The target is a DUF3592 domain-containing protein from Sphingomonadales: MMKLSKAWMPAFALAIGAVAAPAVAHHSFAMFDRSEEKTITGVVGKFAWTNPHVMIDMSVKDKQGNSARYRIESASVNILMREGWRVGAIKSGDRITVVYNPLKDGRRGGLLVKVRLADGTVLNG

The starting binder is a nanobody: DVQLVESGGGLVQPGGSLRLSCAASESIFSGSRMAWYRQGPGEQRELVAVIFYRGTTEYADSVKGRFTISRDNAKNMVYLLMSNLRPEDTAVYYCNRYSGGPWGQGTQVTVSS

The two are predicted to dock like this:
Amino acid sequence: MMKLSKAWMPAFALAIGAVAAPAVAHHSFAMFDRSEEKTITGVVGKFAWTNPHVMIDMSVKDKQGNSARYRIESASVNILMREGWRVGAIKSGDRITVVYNPLKDGRRGGLLVKVRLADGTVLNG
Amino acid sequence: DVQLVESGGGLVQPGGSLRLSCAASESIFSGSRMAWYRQGPGEQRELVAVIFYRGTTEYADSVKGRFTISRDNAKNMVYLLMSNLRPEDTAVYYCNRYSGGPWGQGTQVTVSS
């Protein structure tokens, strides 16, 4: 009695996958106090329209006239373009108001929530 | 103080589908990126999906192609359509702003045969 049950099957090697690298978004996420929103108004020093994150460097004057520098992180160029930002939406010298989630370590800056331009236009981060 | 209400969870078989809903107050929802998170038993809360105000989306690798986040800005609603569910998708699902804030109660999703 002949059995024809032998099929040639390649061995499936179950590779133990490398530990997924979950951390890139997570470490940026962990740096910010997302329970808090702060608002600053100041003058743009640099608007870095680059990947992986668009960055706003701005100066904010205190009551004594001293300038404090803030660095605000946003999404990638591609995401912000889909969300209605345009190249040149913010320029050096512009006066803007930024809402952001501050850094946990107290450095000046954080994660962008939204920007209001001098003409009243609102850009969502 | 109930500004986020998640719903639509339940018990479902592997391969099944569920649609989660999130009703958010205008103060949380307006102009914000919205996200779904989940927390499995004994695990940390993890990001599942993000939707930007104009509808741009991003997904965790573990759910790409199976989950779809959407929003209705007129109704202050966020949704998560979950398809081809697996046992490892079992968790309490939460919505919030991507930037964070107070958490709701969440909605339990259990995937079991």
């Amino acid at each position: 009695m002949m059995k024809l049950s032998k099929a040639w099957m390649p061995a499936f090697a179950l590779a133990i996958g490398a530990v997924a690298a979950p951390a890139v978004a997570h470490h940026s996420f962990a740096m910010f106090d997302r329970s808090e929103e702060k608002t600053i108004t100041g003058v743009v020093g640099k608007f870095a329209w680059t990947n992986p994150h668009v960055m706003i460097d701005m100066s904010v004057k205190d009551k004594q006239g001293n300038s404090a520098r803030y660095r605000i992180e946003s999404a990638s160029v591609n995401i912000l373009m889909r969300e209605g930002w345009r190249v040149g939406a913010i320029k050096s010298g512009d006066r803007i108001t930024v809402v952001y989630n501050p850094l946990k370590d107290g450095r000046r800056g954080g994660l962008l929530v939204k920007v209001r331009l001098a003409d009243g236009t609102v850009l969502n981060g | 103080d109930v500004q986020l209400v998640e719903s639509g969870g339940g018990l479902v078989q592997p391969g099944g589908s569920l649609r989660l809903s999130c009703a958010a107050s205008e103060s949380i929802f307006s102009g914000s990126r919205m996200a779904w998170y989940r927390q499995g038993p004994g695990e940390q809360r993890e990001l599942v999906a993000v939707i930007f105000y104009r509808g741009t989306t991003e997904y965790a690798d573990s759910v790409k192609g199976r989950f779809t986040i959407s929003r209705d800005n007129a109704k202050n609603m966020v949704y998560l359509l979950m398809s081809n569910l697996r046992p490892e998708d079992t968790a309490v699902y939460y919505c919030n702003r991507y930037s964070g804030g107070p958490w709701g109660q969440g909605t339990q999703v259990t995937v079991s045969s």

Residues are numbered sequentially along each chain, not by an antibody scheme. The binder's CDR2 loop lies against the target's helical residues I79, R82 and E83, with A75 and G125 alongside. Binder Y37 and Y98 meet target F29, while binder R97 forms a salt bridge with target E37. Every structure and every change in binding described here is computed, not measured.

## Trial 1: position 100

What's the predicted binding verdict on G100→N? Favorable: stronger binding. This CDR3 glycine only grazes target R34, and the asparagine makes no lasting contact, so the contacts don't explain the gain. The edit is kept, and this design becomes the running best, against which the next edit is made and judged.

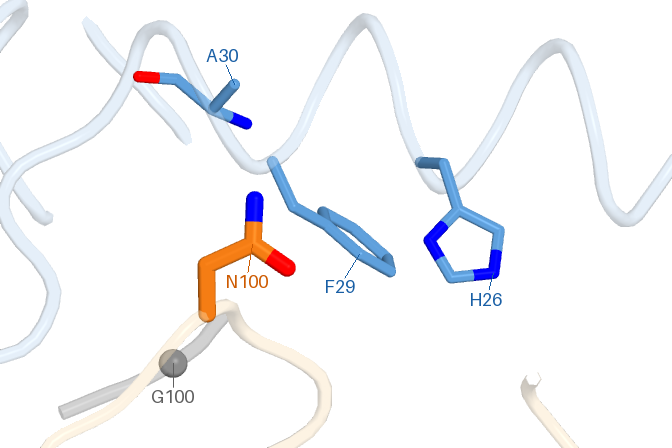
G100→N near target H26, F29 and A30, with the old binder laid onto the new pose, the old side chain gray, the new one orange and target residues blue. These views use one predicted model apiece and draw its polar contacts as dashes; only those that persist from model to model count as bonds in the text.

## Trial 2: positions 97 and 98

If R97→K/Y98→F went into the binder, would the complex be more or less stable? More stable, the model predicts. As the pose shifts, K97 forms a salt bridge with target E37, which the arginine only brushes in the running best. F98 keeps the tyrosine's contact with target F29, adds R34 and L111, and hydrogen-bonds to R34 through its own backbone. A ring without a hydroxyl may suit these greasy neighbors, though neither edit is tested alone. Both are kept.

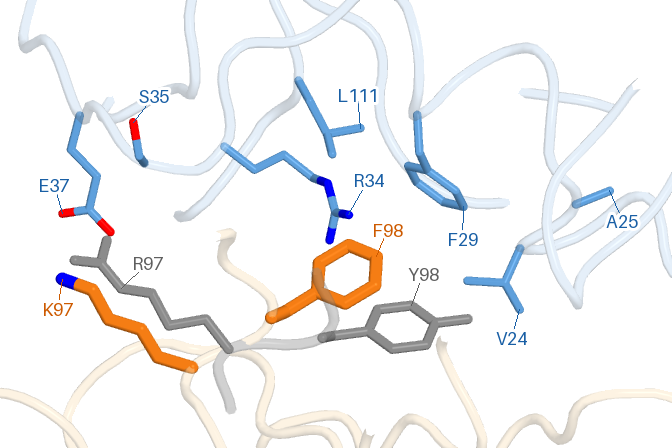
R97→K/Y98→F with target F29, R34, E37 and L111.

## Trial 3: position 32

Would the binder bind better or worse after S32→T? Neither: predicted binding is similar. The pose moves, but both serine and threonine merely skim target V113, so the added methyl in CDR1 seems to find little to do. S32 stays.

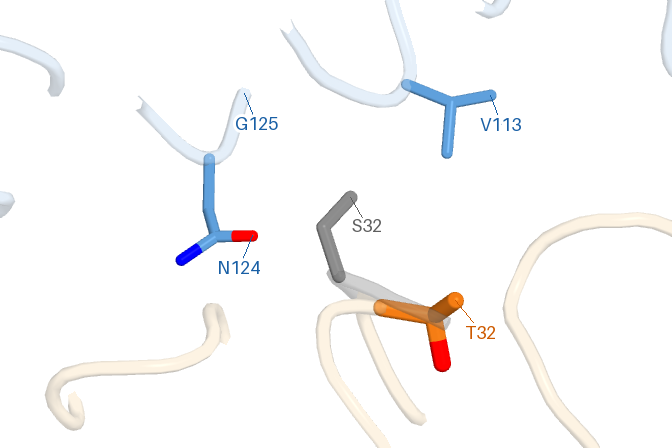
S32→T beside target V113, N124 and G125.

## Trial 4: position 33

How does R33→N fare? Unfavorably, with much weaker predicted binding. The CDR1 arginine hydrogen-bonds to the backbone of target G125, whereas the asparagine variant cannot be placed reliably. The shorter side chain probably falls short of that backbone. R33 stays.

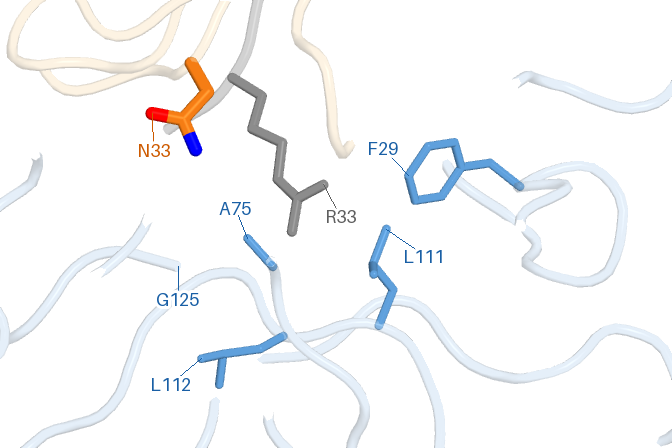
R33→N with target F29, L112 and G125.

## Trial 5: position 58

With E58→I, would the complex be more or less stable? More stable, by prediction. Both residues rest against target I79, but isoleucine gives that hydrocarbon a matching partner in place of a charge, which plausibly helps. The pose also shifts: binder R33 now hydrogen-bonds to the backbone of target L112, and binder N100 lies against target R34 and bonds to its backbone. I58 joins the running best.

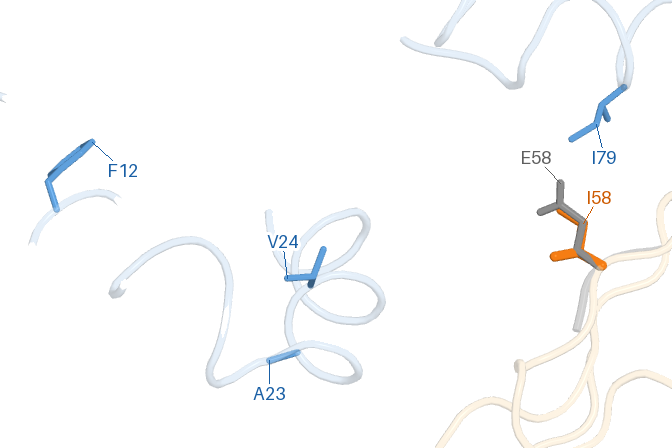
E58→I with target F12, A23, V24 and I79.

## Trial 6: position 56

Would binding be better or worse after T56→R? Far worse, the model suggests. This CDR2 threonine nestles against target I79, R82 and E83, hydrogen-bonding to E83 through both backbone and side chain. Arginine might seem a natural partner for glutamate, yet no dependable pose emerges, perhaps because it cannot reproduce that compact fit. T56 stays.

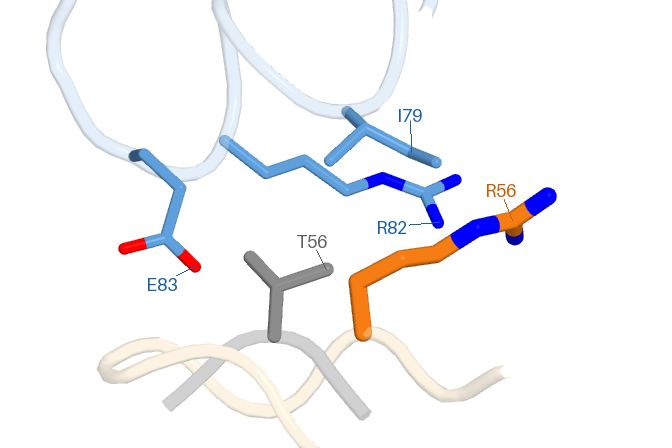
T56→R among target I79, R82 and E83.

## Trial 7: positions 33, 54 and 98

What's the verdict on R33→L/R54→K/F98→P? Unfavorable: much weaker computed binding. L33 touches target F29 but gives up the arginine's hydrogen bond to L112. K54 preserves the contacts with target E83, while P98 keeps target F29 and the backbone bond to R34 but loses the ring's packing against R34. In the shifted pose, binder Y37 and N100 also lose hydrogen bonds to target R34. No single edit can be blamed, and all are dropped.

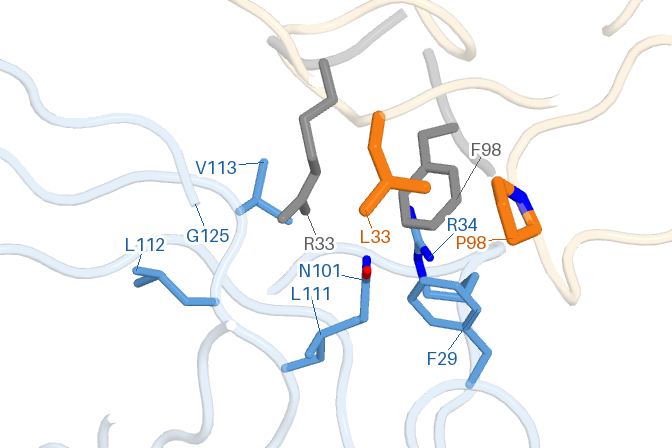
R33→L and F98→P with target F29, R34, L111 and L112.

## Trial 8: positions 52, 55 and 99

If F52→Y/G55→K/S99→L went in, would the complex be more or less stable? Much less stable, as modelled. Y52 keeps the phenylalanine's contacts with target A75, I79, E83 and G125, but K55 loses the glycine's backbone bond to E83. Where serine hardly reaches the target, L99 meets its F29, R34 and L111. The pose shifts, though, and binder F98 lets go of R34, so the new packing may come at a neighbor's expense. None is kept.

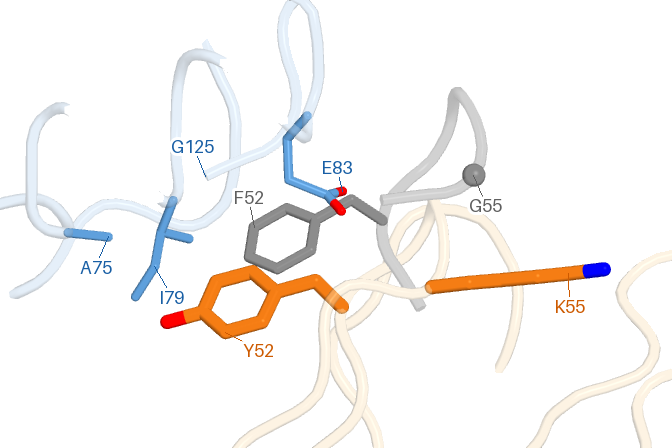
F52→Y and G55→K with target A75, I79, E83 and G125.

## Trial 9: position 99

Would the binder bind better or worse after S99→R? Worse, apparently, in the prediction. Like serine, arginine makes only glancing contact with target R34, and it brings a like charge near it. Binder N100 gains a backbone bond with R34, but binder R33, Y53 and T56 lose contacts with target L112, N124 and R82, respectively. Those scattered losses may explain the decline. S99 stays.

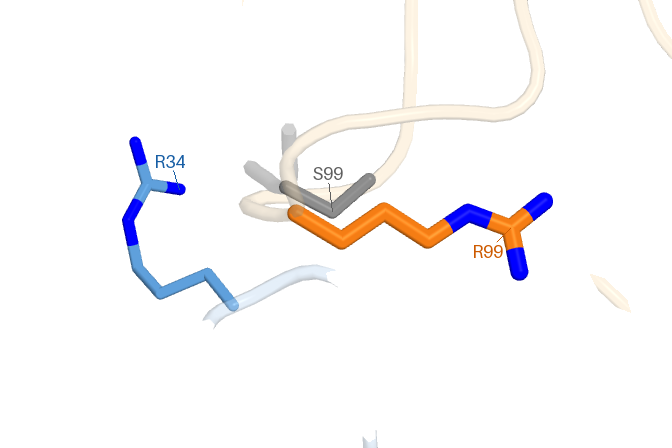
S99→R beside target R34.

## Trial 10: positions 56, 97 and 99

What's the predicted verdict on T56→I/K97→R/S99→F? Unfavorable: far weaker binding. I56 still touches target I79 and R82 but loses both hydrogen bonds to E83. R97 retains the salt bridge with target E37, and F99 spreads along target R34 through E37. As the pose shifts, binder I58 leaves target I79. The extra CDR3 contact seems not to repay the CDR2 losses, and the set is discarded.

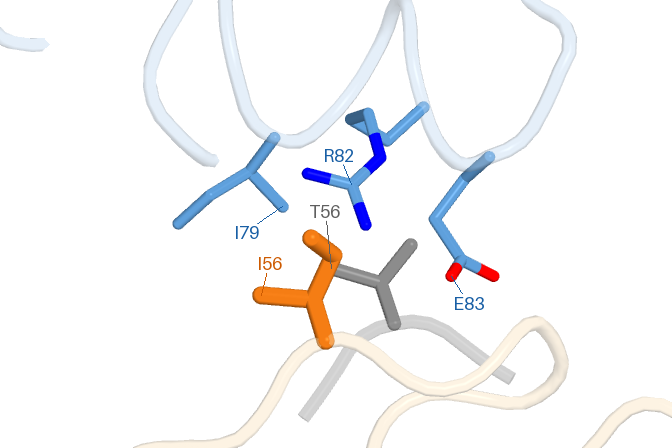
T56→I with target I79, R82 and E83.

## Trial 11: positions 31, 53 and 100

Would G31→Q/Y53→D/N100→Q make the complex more or less stable? More stable, the calculation says. Q31, like the glycine, only skims target N124. D53 gives up the tyrosine's contact with N124 but keeps its backbone bond to target E83. Q100 stays against target R34, now bonding backbone to backbone.

The pose shifts too: binder L47 reaches target F29, binder F98 regains target L111, and binder S99 hydrogen-bonds to target E37, while binder T56 leaves target R82. This trial cannot divide the credit, and all three edits enter the running best.

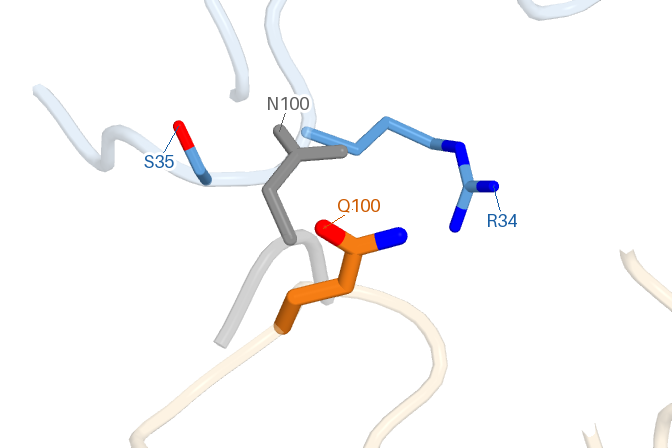
N100→Q beside target R34 and S35, with the old binder laid onto the new pose.

## Trial 12: position 100

Would binding be better or worse after Q100→N? Far worse, by prediction. Both residues lie against target R34 and share a backbone bond with it, so the contacts don't explain the drop. Asparagine improves on glycine in trial 1, which suggests that the preference for glutamine belongs to the present sequence and pose. Q100 stays.

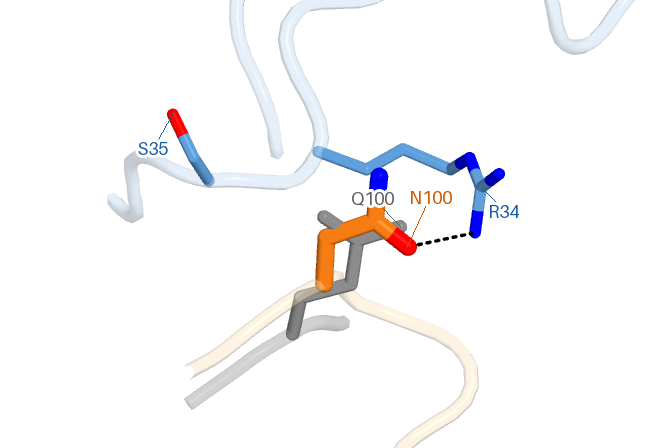
Q100→N beside target R34 and S35.

## Trial 13: positions 33, 52 and 58

How does R33→Y/F52→E/I58→V fare? Unfavorably: predicted binding falls sharply, and the pose is uncertain. The edits replace the arginine bonded to target L112, put an acid where a ring meets target A75, I79 and E83, and shorten the binder's contact with I79 at position 58. Any of these could hurt, and none is kept.

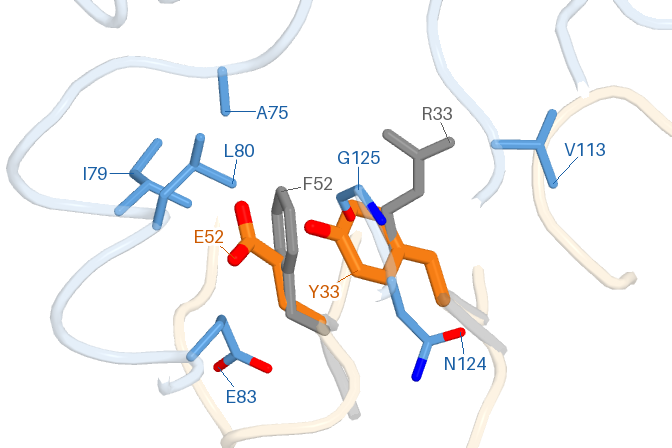
R33→Y and F52→E near target A75, I79, E83 and G125, with the variant laid onto the earlier design's pose.

## Trial 14: position 55

If G55→R went in, would the complex be more or less stable? Much less stable in the model. The glycine's backbone bond to target E83 disappears, the pose moves, and arginine scarcely reaches E83, echoing lysine in trial 8. Glycine probably permits a loop shape that these side chains disfavor, whatever their charge offers. G55 stays.

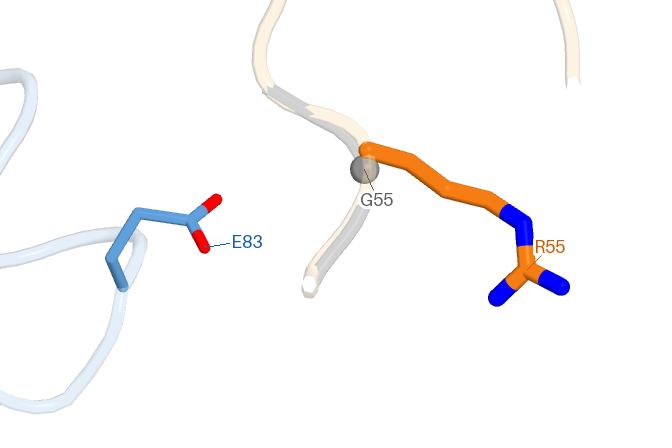
G55→R beside target E83.

## Trial 15: positions 33, 55 and 99

Would the binder bind better or worse after R33→Y/G55→N/S99→R? Far worse, computationally, with no trustworthy placement. Beforehand, R33 bonds to target L112, G55 bonds to target E83, and S99 bonds to target E37 and N101 while touching V113. Disturbing all three anchors may be too much, though their shares are unknown. The running best is unchanged.

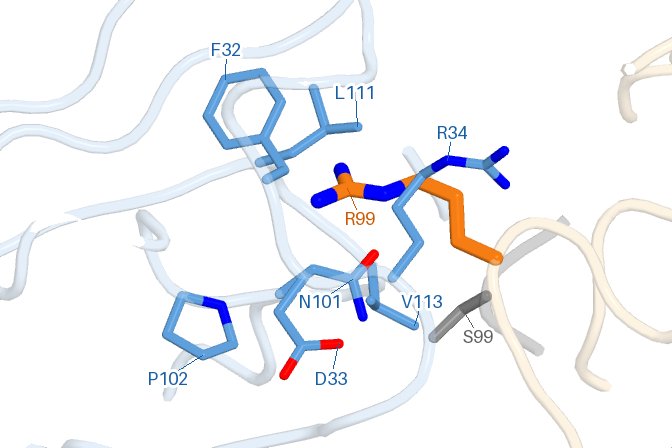
S99→R near target R34, N101 and V113, with the variant laid onto the earlier design's pose.

## Trial 16: position 56

What's the verdict on T56→I alone? Unfavorable: much weaker predicted binding, and no settled pose. Isoleucine is branched like threonine and could suit target I79, but it has no hydroxyl to offer target E83. That hydrogen bond, the smaller size, or both appear to matter. T56 stays.

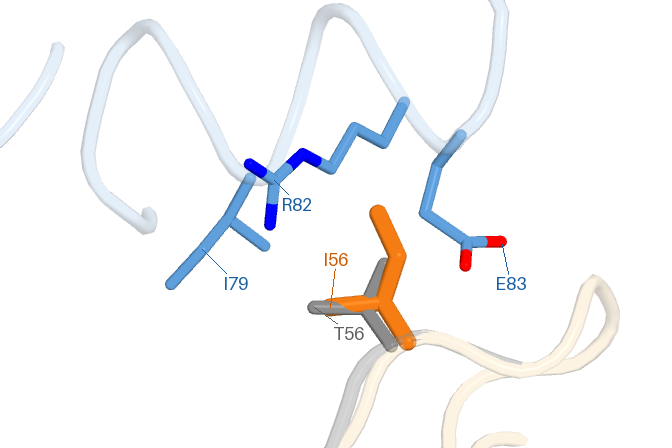
T56→I among target I79, R82 and E83.

## Trial 17: position 54

With R54→T, would the complex be more or less stable? Far less stable, the model predicts, and it cannot position the variant with confidence. Arginine lies against target E83 and bonds to it through the binder's backbone. Lysine preserves those contacts in trial 7, so length or positive charge may be what threonine lacks. R54 stays.

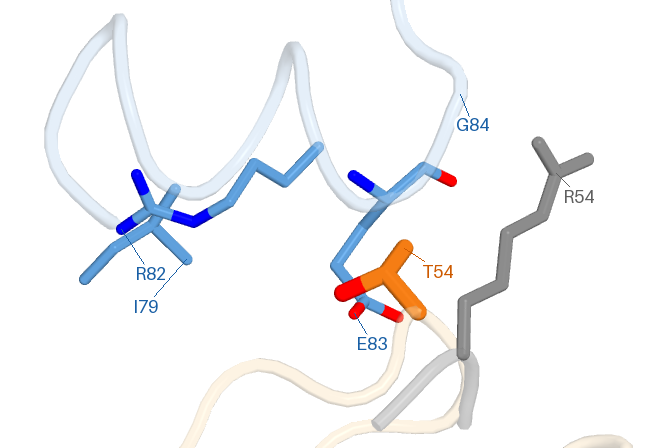
R54→T near target R82, E83 and G84, with the variant laid onto the earlier design's pose.

## Trial 18: position 56

Would binding be better or worse after T56→W? Far worse, as computed, without a reliable pose. Tryptophan puts a large ring where threonine fits against target I79 and bonds to E83. Like arginine and isoleucine, it is bigger and lacks the hydroxyl, which likely explains their shared result. T56 stays.

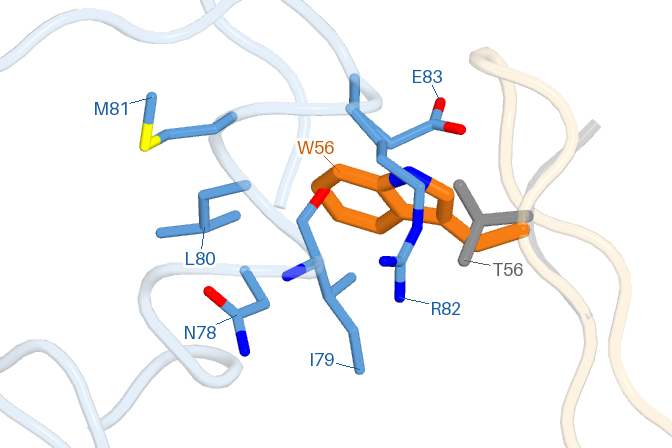
T56→W near target I79, R82 and E83, with the variant laid onto the earlier design's pose.

## Trial 19: position 99

What's the predicted verdict on S99→T? Unfavorable: much weaker binding. Threonine keeps the hydrogen bond to target N101, but only touches E37 instead of bonding to it, and loses contact with V113. The added methyl may turn the hydroxyl away from its best position. S99 stays.

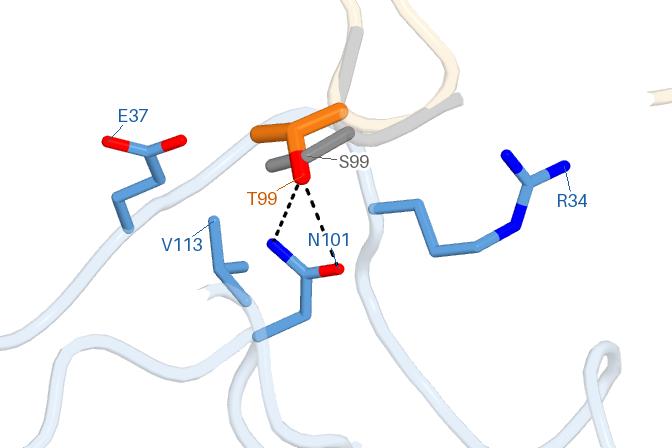
S99→T with target R34, E37, N101 and V113.

## What the target asks for

The best design overall comes from trial 11 and carries G31→Q/Y53→D/E58→I/R97→K/Y98→F/G100→Q. Its modelled interface is confident, and its predicted binding is far better than the start's: DVQLVESGGGLVQPGGSLRLSCAASESIFSQSRMAWYRQGPGEQRELVAVIFDRGTTIYADSVKGRFTISRDNAKNMVYLLMSNLRPEDTAVYYCNKFSQGPWGQGTQVTVSS

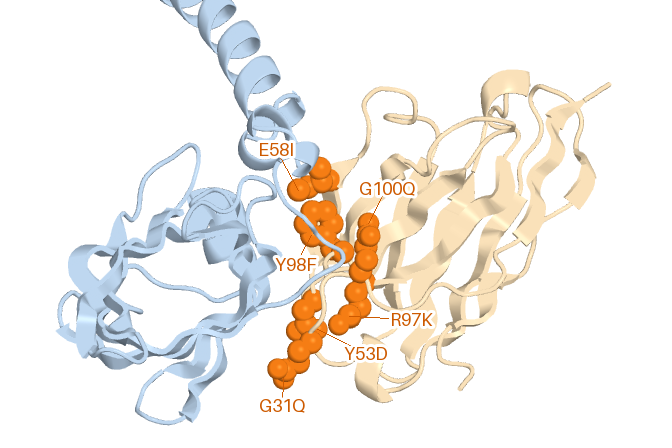
The whole final complex, with the target pale blue, the binder pale orange and side chains that differ from the start as orange spheres.

The predictions favor a CDR2 that holds target E83 through the backbones of binder residues 53 to 56, with a long basic residue at 54, glycine at 55 and threonine's small, hydroxyl-bearing side chain at 56. Beside it, the binder's aromatic F52 and aliphatic I58 cover target I79, and binder R33 supplies the reach to bond to the backbone of target L112.

In CDR3, they favor phenylalanine at 98 against target F29, R34 and L111, serine at 99 to bond with target E37 and N101, and glutamine at 100 along target R34. From the framework, binder L47 meets target F29 and binder Y37 bonds to target R34. Binder Q31, D53 and K97 arrive only alongside other edits, so their individual worth is unknown.

The predictions argue against shortening binder residues 33, 54 or 100, and against enlarging 55, 56 or 99. In particular, they give no support to placing arginine at 55 or 56 just because target E83 is acidic: this site appears to reward backbone geometry and close fit more than added charge.